Mutating an antibody Fv against an NTF2 domain-containing protein

The target is a bacterial NTF2 domain-containing protein: MIDFDSAKAACEAYVRCLTESDLEALLDLFADDAAIEDPVGTDWREGKEVLRAFYAEACQGVAKAELTGNPRVAGNEVAFPFNVTAGAPGQQVVINIIDIFKFNEDGKIATMRAFWGPNNMAS

The starting Fv, with heavy and light chains each numbered sequentially, is: VH: QVQLVQSGAEVKKPGASVKVSCKASGYTSSLYIVNWVRQAPGQGLEWMGWIFPGGGFTDYAQKVQGRVTMTADTSTSTAYMDLRSLRSDDTAVYYCARNLPKKGEPGIAVWGQGTTVTVSS VL: DIVMTQTPLSLSVTPGQPASISCKSSQSALDSDGIELLYWYLQKPGQPPQLLIYEGSNRASGVPDRFSGSGSGTDFTLKISRVEAEDVGIYYCMQIDKGHVTFGQGTKVEIK

The two are predicted to dock like this:
């Protein structure tokens, strides 16, 4: 079981690290053998080196990430809504996303699933 | 760093179509906007539209609305601009251009080398 | 439709002398976040455009400090404190409004 404050801190750190392009702090949120499904319905990316490659590019493409609601915690999982802004001032797209983190016993993200698709975007 | 490489020169007849490609390297994510800009001989720069490959969103300049389709193949990091019903005044150099990744200066900073399209009878 | 007017359209400059280019827009370049969405480009002969100034007054990386941008709202100016031979080309102002891009007509700068 993860407590609410720890789970919320992980959500806040995730969006902050994306916004600030803090790749090492972002990867430190994850377990060494973590896996992500982003978006849901695509192949899982597994292991720290695969995640590093993925998040290195994500950090460069995300102009801003920010929570849009309070995280919801149950058991060892958290679900939270956030927005990603891609592009530059004057030419931007906003993606509405829900992530689910599942934590391991050390409080690291073991799995992440990101819910978004074409109907969750606006310019 | 981020580079855009475009397809080669094209010679077309009036009424034909042309499809110009723009391949990105150094950044392969679908989280970026690609602009298309053309320049007729001796003329200024004319914006044609943009595409966001990650969602397939496009927005076209009014002058080319109805004749242009912009697409992308995210698996190859390649954007395409398809211009139909070509006229002689579509003769131009066609550029793809995009912003730098987040830490670079804002604005449209990375430009492809240009693709010359000549429309003549 | 936004109309952007550059003056002069052509400029012949003795090397080492200053140059000044005006860009006037029919619509304010200021966005809702207080950012001036106004940019300056140089297109050297045979090359794609290169970004000089972003968001009204900020020099792009690698651009010499003899280039400066100023202005706000609808009136912007690009200045070159001392024109060099490598500065020859066509200068464009550009504005972004709700995703749409408009260029000025261009100002050709030549060495006299």
């Amino acid at each position: 079981m993860i407590d609410f404050d720890s789970a919320k801190a992980a959500c806040e750190a995730y969006v902050r690290c994306l916004t600030e392009s803090d790749l090492e702090a972002l990867l430190d949120l994850f377990a060494d053998d973590a896996a992500i499904e982003d978006p849901v319905g695509t192949d899982w990316r597994e292991g720290k080196e695969v995640l590093r490659a993925f998040y290195a590019e994500a950090c460069q493409g995300v102009a801003k990430a920010e929570l849009t609601g309070n995280p919801r915690v149950a058991g060892n999982e958290v679900a939270f809504p956030f927005n990603v802004t891609a592009g530059a001032p004057g030419q931007q797209v906003v993606i509405n996303i829900i992530d689910i983190f599942k934590f391991n016993e050390d409080g690291k993200i073991a799995t992440m699933r990101a819910f978004w698709g074409p109907n969750n975007m606006a310019s | 760093q981020v580079q855009l490489v475009q397809s080669g020169a094209e010679v077309k007849k009036p009424g034909a179509s042309v499809k110009v490609s723009c391949k990105a390297s150094g950044y392969t994510s679908s989280l970026y906007i690609v602009n298309w800009v053309r320049q007729a001989p001796g003329q200024g720069l004319e914006w044609m539209g943009w595409i966001f490959p990650g969602g397939g969103f496009t927005d076209y300049a009014q002058k080319v609305q109805g004749r242009v389709t912009m697409t992308a193949d995210t698996s190859t990091s390649t954007a395409y601009m398809d211009l139909r019903s070509l006229r002689s005044d579509d003769t131009a150099v066609y550029y793809c251009a995009r912003n730098l990744p987040k830490k670079g200066e804002p604005g449209i900073a990375v430009w492809g080398q240009g693709t010359t399209v000549t429309v003549s009878s | 439709d936004i109309v952007m007017t550059q003056t002069p359209l052509s400029l012949s400059v003795t090397p080492g002398q200053p140059a000044s280019i005006s860009c006037k827009s029919s619509q304010s370049a200021l966005d809702s976040d207080g950012i001036e969405l106004l940019y300056w480009y140089l297109q050297k002969p045979g090359q794609p455009p290169q970004l000089l100034i972003y968001e009204g007054s900020n020099r792009a990386s690698g651009v010499p400090d003899r280039f400066s941008g100023s202005g706000s709202g609808t009136d912007f100016t690009l200045k070159i404190s001392r024109v060099e031979a490598e500065d020859v080309g066509i200068y464009y102002c550009m504005q972004i409004d709700k995703g749409h891009v408009t260029f000025g007509q261009g100002t050709k700068v030549e060495i006299k």

All structures and binding effects here are computed predictions, not measurements.

Is it correct to say that heavy Phe52→Ile outperforms the starting design? No, predicted binding is on par. In CDR-H2, the phenylalanine rests against target Ala86, Val93 and Met121. Isoleucine keeps Val93 and Met121 but loses Ala86, which suggests that a smaller hydrophobic side chain can cover enough of this patch. The start remains the running best.

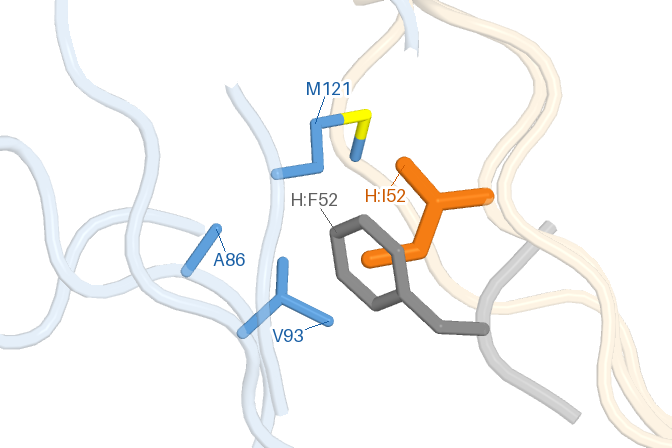
Heavy Phe52→Ile, with the old side chain in gray, the new one in orange and target Ala86, Val93 and Met121 in blue. In every panel, a dashed line is a polar contact in that particular model; the text counts only contacts that most of the models share.

Which way does binding move with heavy Phe52→Lys? Neither way, by prediction. Lysine also meets target Val93 and Met121 without reaching Ala86. Its charge sits at the end of a long hydrocarbon stem, which may stand in for part of the ring. Heavy Phe52 stays.

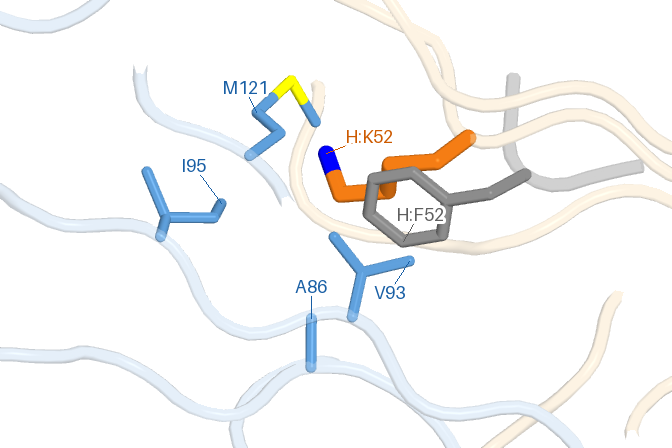
Heavy Phe52→Lys beside target Ala86, Val93, Ile95 and Met121.

Is there any binding penalty from heavy Lys102→Asn? None is predicted, and no bonus either. This CDR-H3 lysine lies against target Gln60, whereas the shorter asparagine only grazes target Ala63. The lysine's contact therefore seems dispensable, and the running best is unchanged.

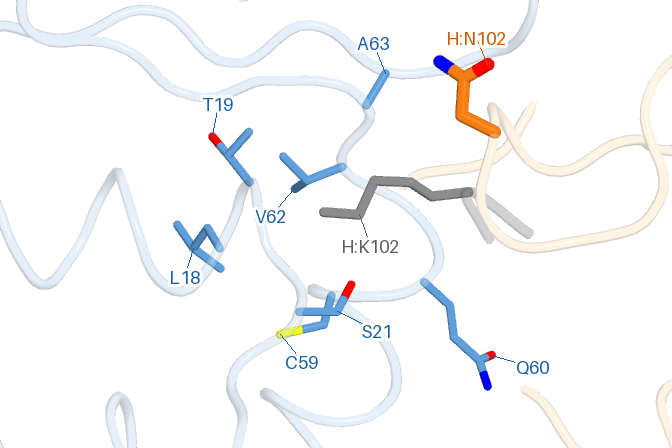
Heavy Lys102→Asn near target Gln60, Val62 and Ala63.

Is the interaction likely to be reinforced by heavy Phe57→Leu together with heavy Pro101→Asn? Yes, it is predicted to strengthen. In CDR-H2, leucine keeps the ring's contacts with target Val93 and Ala122 and trades Met121 for Ser123. In CDR-H3, proline sits against target Gln60, which asparagine only brushes. Leucine may fit the target's C-terminal end better, or removing proline may free the loop's backbone, but neither mutation is tested alone. Both enter the running best.

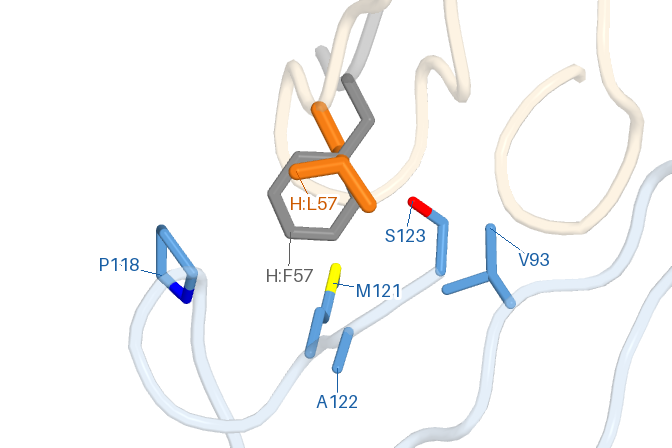
Heavy Phe57→Leu with target Val93, Met121, Ala122 and Ser123.

Is it correct to say that heavy Gly54→Glu outperforms the running best? No, its modelled binding is about the same. Glycine at this CDR-H2 position hardly reaches target Trp116, while glutamate lies against it. The cost of partly shielding a charge from water, or of losing glycine's flexibility, may offset the added contact. Glycine is kept.

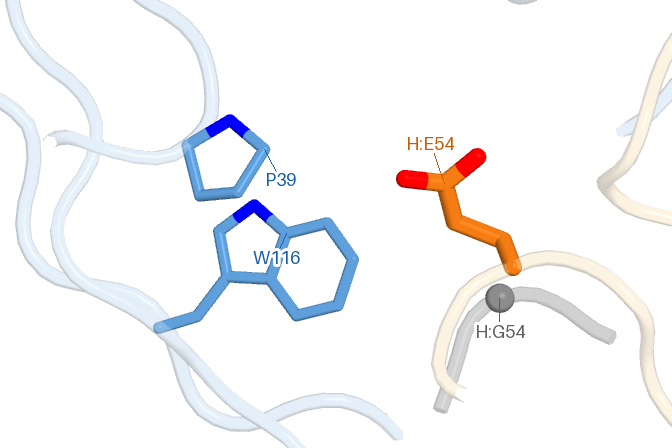
Heavy Gly54→Glu near target Pro39 and Trp116.

In which direction does heavy Tyr32→His move binding? Upward, according to the prediction. The CDR-H1 tyrosine leans on target Gly61. Histidine instead hydrogen-bonds to the backbone of target Glu57 and sits against Gln60. Nearby, heavy Val2, Tyr27 and Ser29 gain contacts with target Glu57, Ala53 and Phe54, respectively, although heavy Leu31 leaves target Gly61. The smaller polar ring plausibly lets the loop settle along this target helix. Heavy His32 joins the running best.

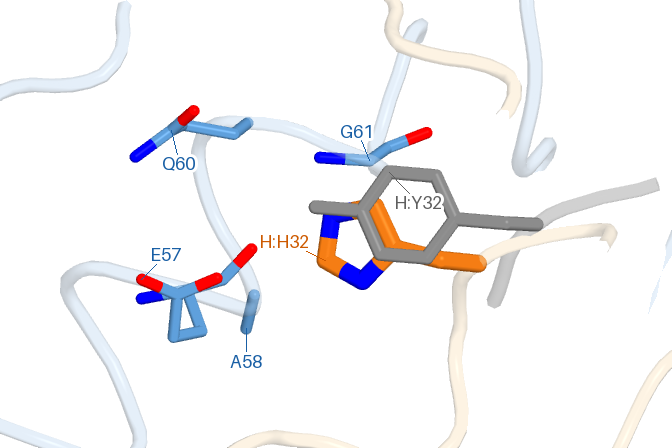
Heavy Tyr32→His beside target Glu57, Ala58, Gln60 and Gly61.

Does heavy Gly54→Leu carry a binding penalty? The prediction shows neither penalty nor bonus. Leucine turns glycine's faint touch on target Trp116 into a fuller contact, while CDR-H1 exchanges some of its contacts along the target helix for others. Since both a charged and a hydrophobic side chain reach this tryptophan without benefit, covering it from here seems to earn little. Glycine stays again.

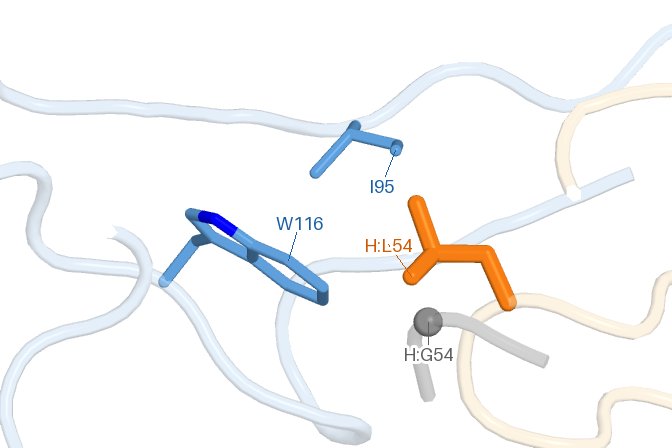
Heavy Gly54→Leu near target Ile95 and Trp116.

Are heavy Phe52→Met and light Val101→Asn together likely to reinforce the interaction? No, they are predicted to undermine it. In the running best, heavy Phe52 touches target Ala86, Val93, Ile95 and Met121, and methionine retains only Val93 and Met121. In CDR-L3, valine and asparagine both merely skim target Gln91. The lost hydrophobic contact could matter, but isoleucine and lysine at heavy 52 are tolerated in the starting design, so the light mutation may also be responsible. Neither is carried forward.

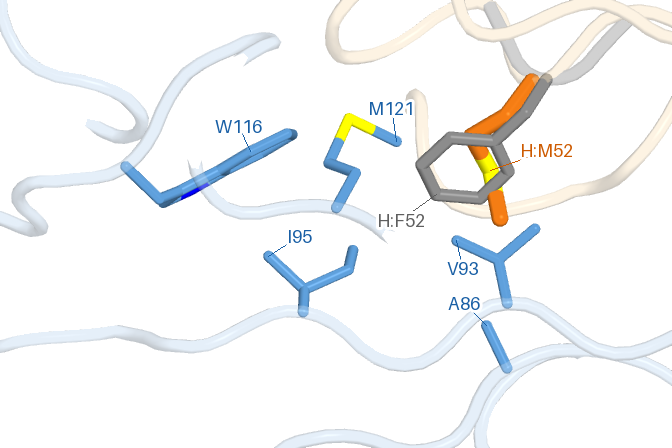
Heavy Phe52→Met among target Ala86, Val93, Ile95 and Met121.

Is it fair to say that light Asp31→Val beats the running best? No, computed binding is level with it. The CDR-L1 aspartate has only a glancing contact with target Pro89, and valine makes no lasting contact at all. This position appears too peripheral for the loss of charge to matter much, and the aspartate remains.

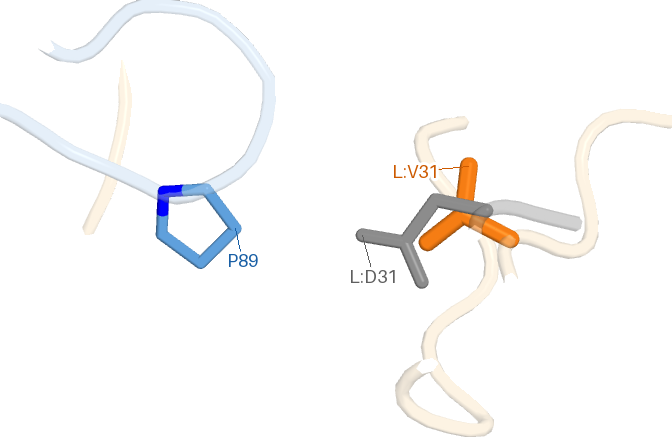
Light Asp31→Val near target Pro89.

Which way does heavy Gly107→Leu shift binding? Downward, as predicted binding deteriorates. The CDR-H3 glycine just reaches target Ala88, whereas leucine presses against Ala88, Gly90 and Gln91. Meanwhile, heavy Val2, Tyr27 and Ser29 lose their contacts with target Glu57, Ala53 and Phe54. Extra bulk against the target loop may disturb how the whole Fv sits. The mutation is dropped.

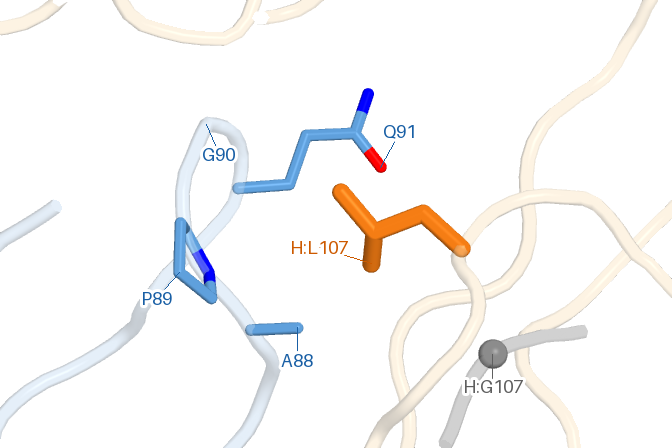
Heavy Gly107→Leu beside target Ala88, Pro89, Gly90 and Gln91.

Any binding penalty from heavy Ser29→Leu? Yes, a penalty is predicted. The small CDR-H1 serine nestles against target Phe54 and Ala58, but leucine finds no stable partner. Heavy Val2, Tyr27 and Leu31 also lose contact with target Glu57, Ala53 and Trp116. Leucine is probably too large for this spot on the helix, and gains elsewhere, including a hydrogen bond from heavy Lys102 to the backbone of target Thr19, apparently do not compensate. Serine stays.

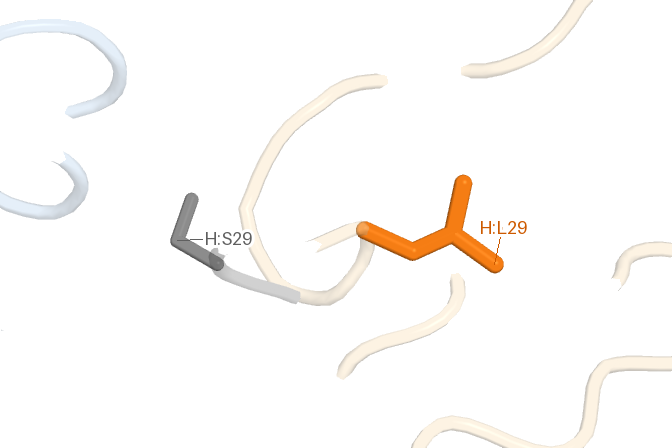
Heavy Ser29→Leu, with the old binder laid onto the new pose and no target residue near enough to draw.

Is heavy Ile33→Ser likely to reinforce the interaction? No, it is expected to weaken it. This CDR-H1 isoleucine spans target Gln91, Gln92 and Val93. Serine offers only a hydrogen bond to Gln91, and neighbouring contacts with the target helix rearrange. The new bond seems a poor substitute for a branched hydrophobic surface, so the running best keeps isoleucine.

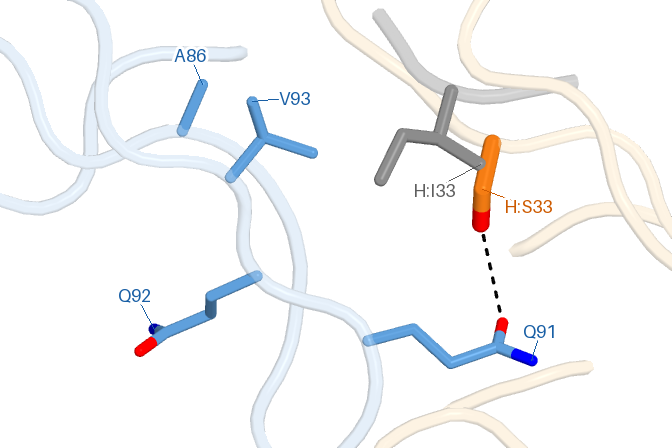
Heavy Ile33→Ser with target Ala86, Gln91, Gln92 and Val93.

Is it correct to say that heavy Thr28→Asn with light Ile96→Asn outperforms the running best? No, predicted binding is comparable. In CDR-H1, asparagine keeps threonine's contact with target Glu57, bonds to it through its own backbone, and hydrogen-bonds to the backbone of target Phe54. However, heavy Ser29 loses target Phe54 and Ala58, so the gains and losses may cancel. In CDR-L3, either residue touches target Gly90. Neither mutation is kept.

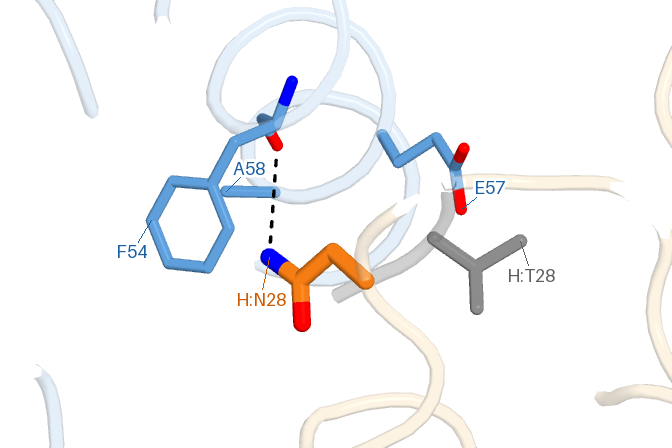
Heavy Thr28→Asn beside target Phe54, Glu57 and Ala58.

In which direction does binding go with heavy Leu100→Ala and heavy Pro106→Trp? It is predicted to fall. Both sit in CDR-H3. Alanine gives up leucine's faint contacts with target Gln60 and Ala88, while tryptophan covers target Gly87, Ala88 and Pro89, where proline only grazes Ala88. New hydrogen bonds form elsewhere, but heavy Ile33 loses target Gln92 and Val93. The large ring may displace that contact, though the loss of leucine could matter as well. Both mutations are set aside.

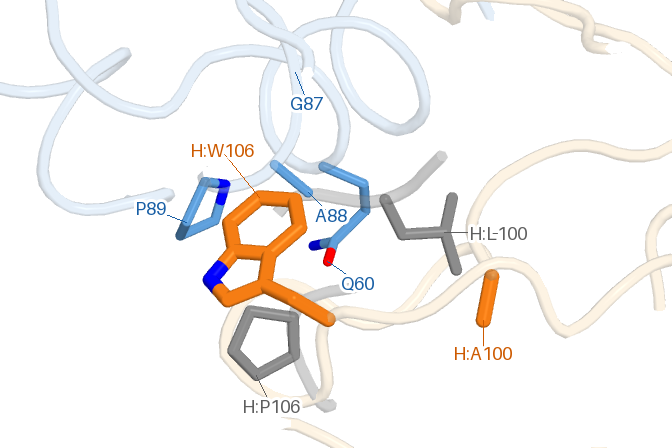
Heavy Pro106→Trp and Leu100→Ala near target Gln60, Gly87, Ala88 and Pro89.

The best design overall carries heavy Tyr32→His, Phe57→Leu and Pro101→Asn, and is predicted to bind far better than the start. Its sequence is: VH: QVQLVQSGAEVKKPGASVKVSCKASGYTSSLHIVNWVRQAPGQGLEWMGWIFPGGGLTDYAQKVQGRVTMTADTSTSTAYMDLRSLRSDDTAVYYCARNLNKKGEPGIAVWGQGTTVTVSS VL: DIVMTQTPLSLSVTPGQPASISCKSSQSALDSDGIELLYWYLQKPGQPPQLLIYEGSNRASGVPDRFSGSGSGTDFTLKISRVEAEDVGIYYCMQIDKGHVTFGQGTKVEIK

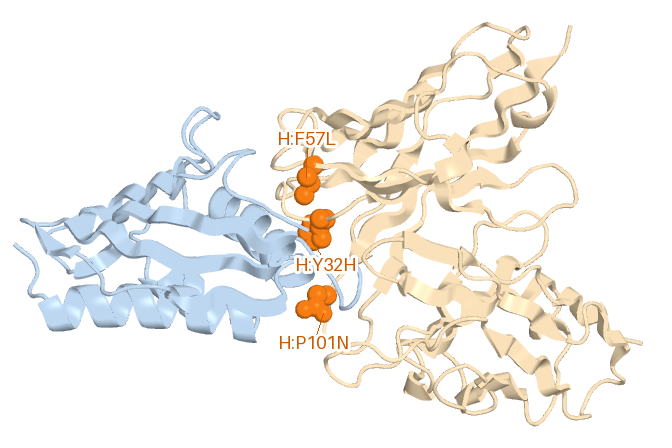
The final complex, with the target in pale blue, the binder in pale orange and side chains that differ from the start as orange spheres.

The predictions favor compact polar residues along the target helix from Ala53 to Gly61. Heavy Ser29 fits against target Phe54 and Ala58, and heavy His32, the one mutation shown to help on its own, bonds to the backbone of target Glu57. In the final model, heavy Arg98 forms a salt bridge with that glutamate, and heavy Asn101 pairs backbone to backbone with target Gln60.

Around target Val93, they favor hydrophobic side chains at heavy Ile33, Trp50, Phe52 and Leu57, with some latitude at heavy 52. The target loop from Gly87 to Gln92 is held by hydrogen bonds from heavy Asn35, heavy Asn99 and the backbone of light Gly99, with light Ile35 and Leu37 against target Pro89, although no trial varies these positions.

The changes to avoid are bulk at heavy 29 or 107, a small polar residue at heavy 33, and two combinations: heavy Ala100 with Trp106, and heavy Met52 with light Asn101. Across these trials, added contact is a poor guide to predicted binding, and a side chain seems most useful when it lets the binder stay seated on the helix, the loop and the hydrophobic patch together.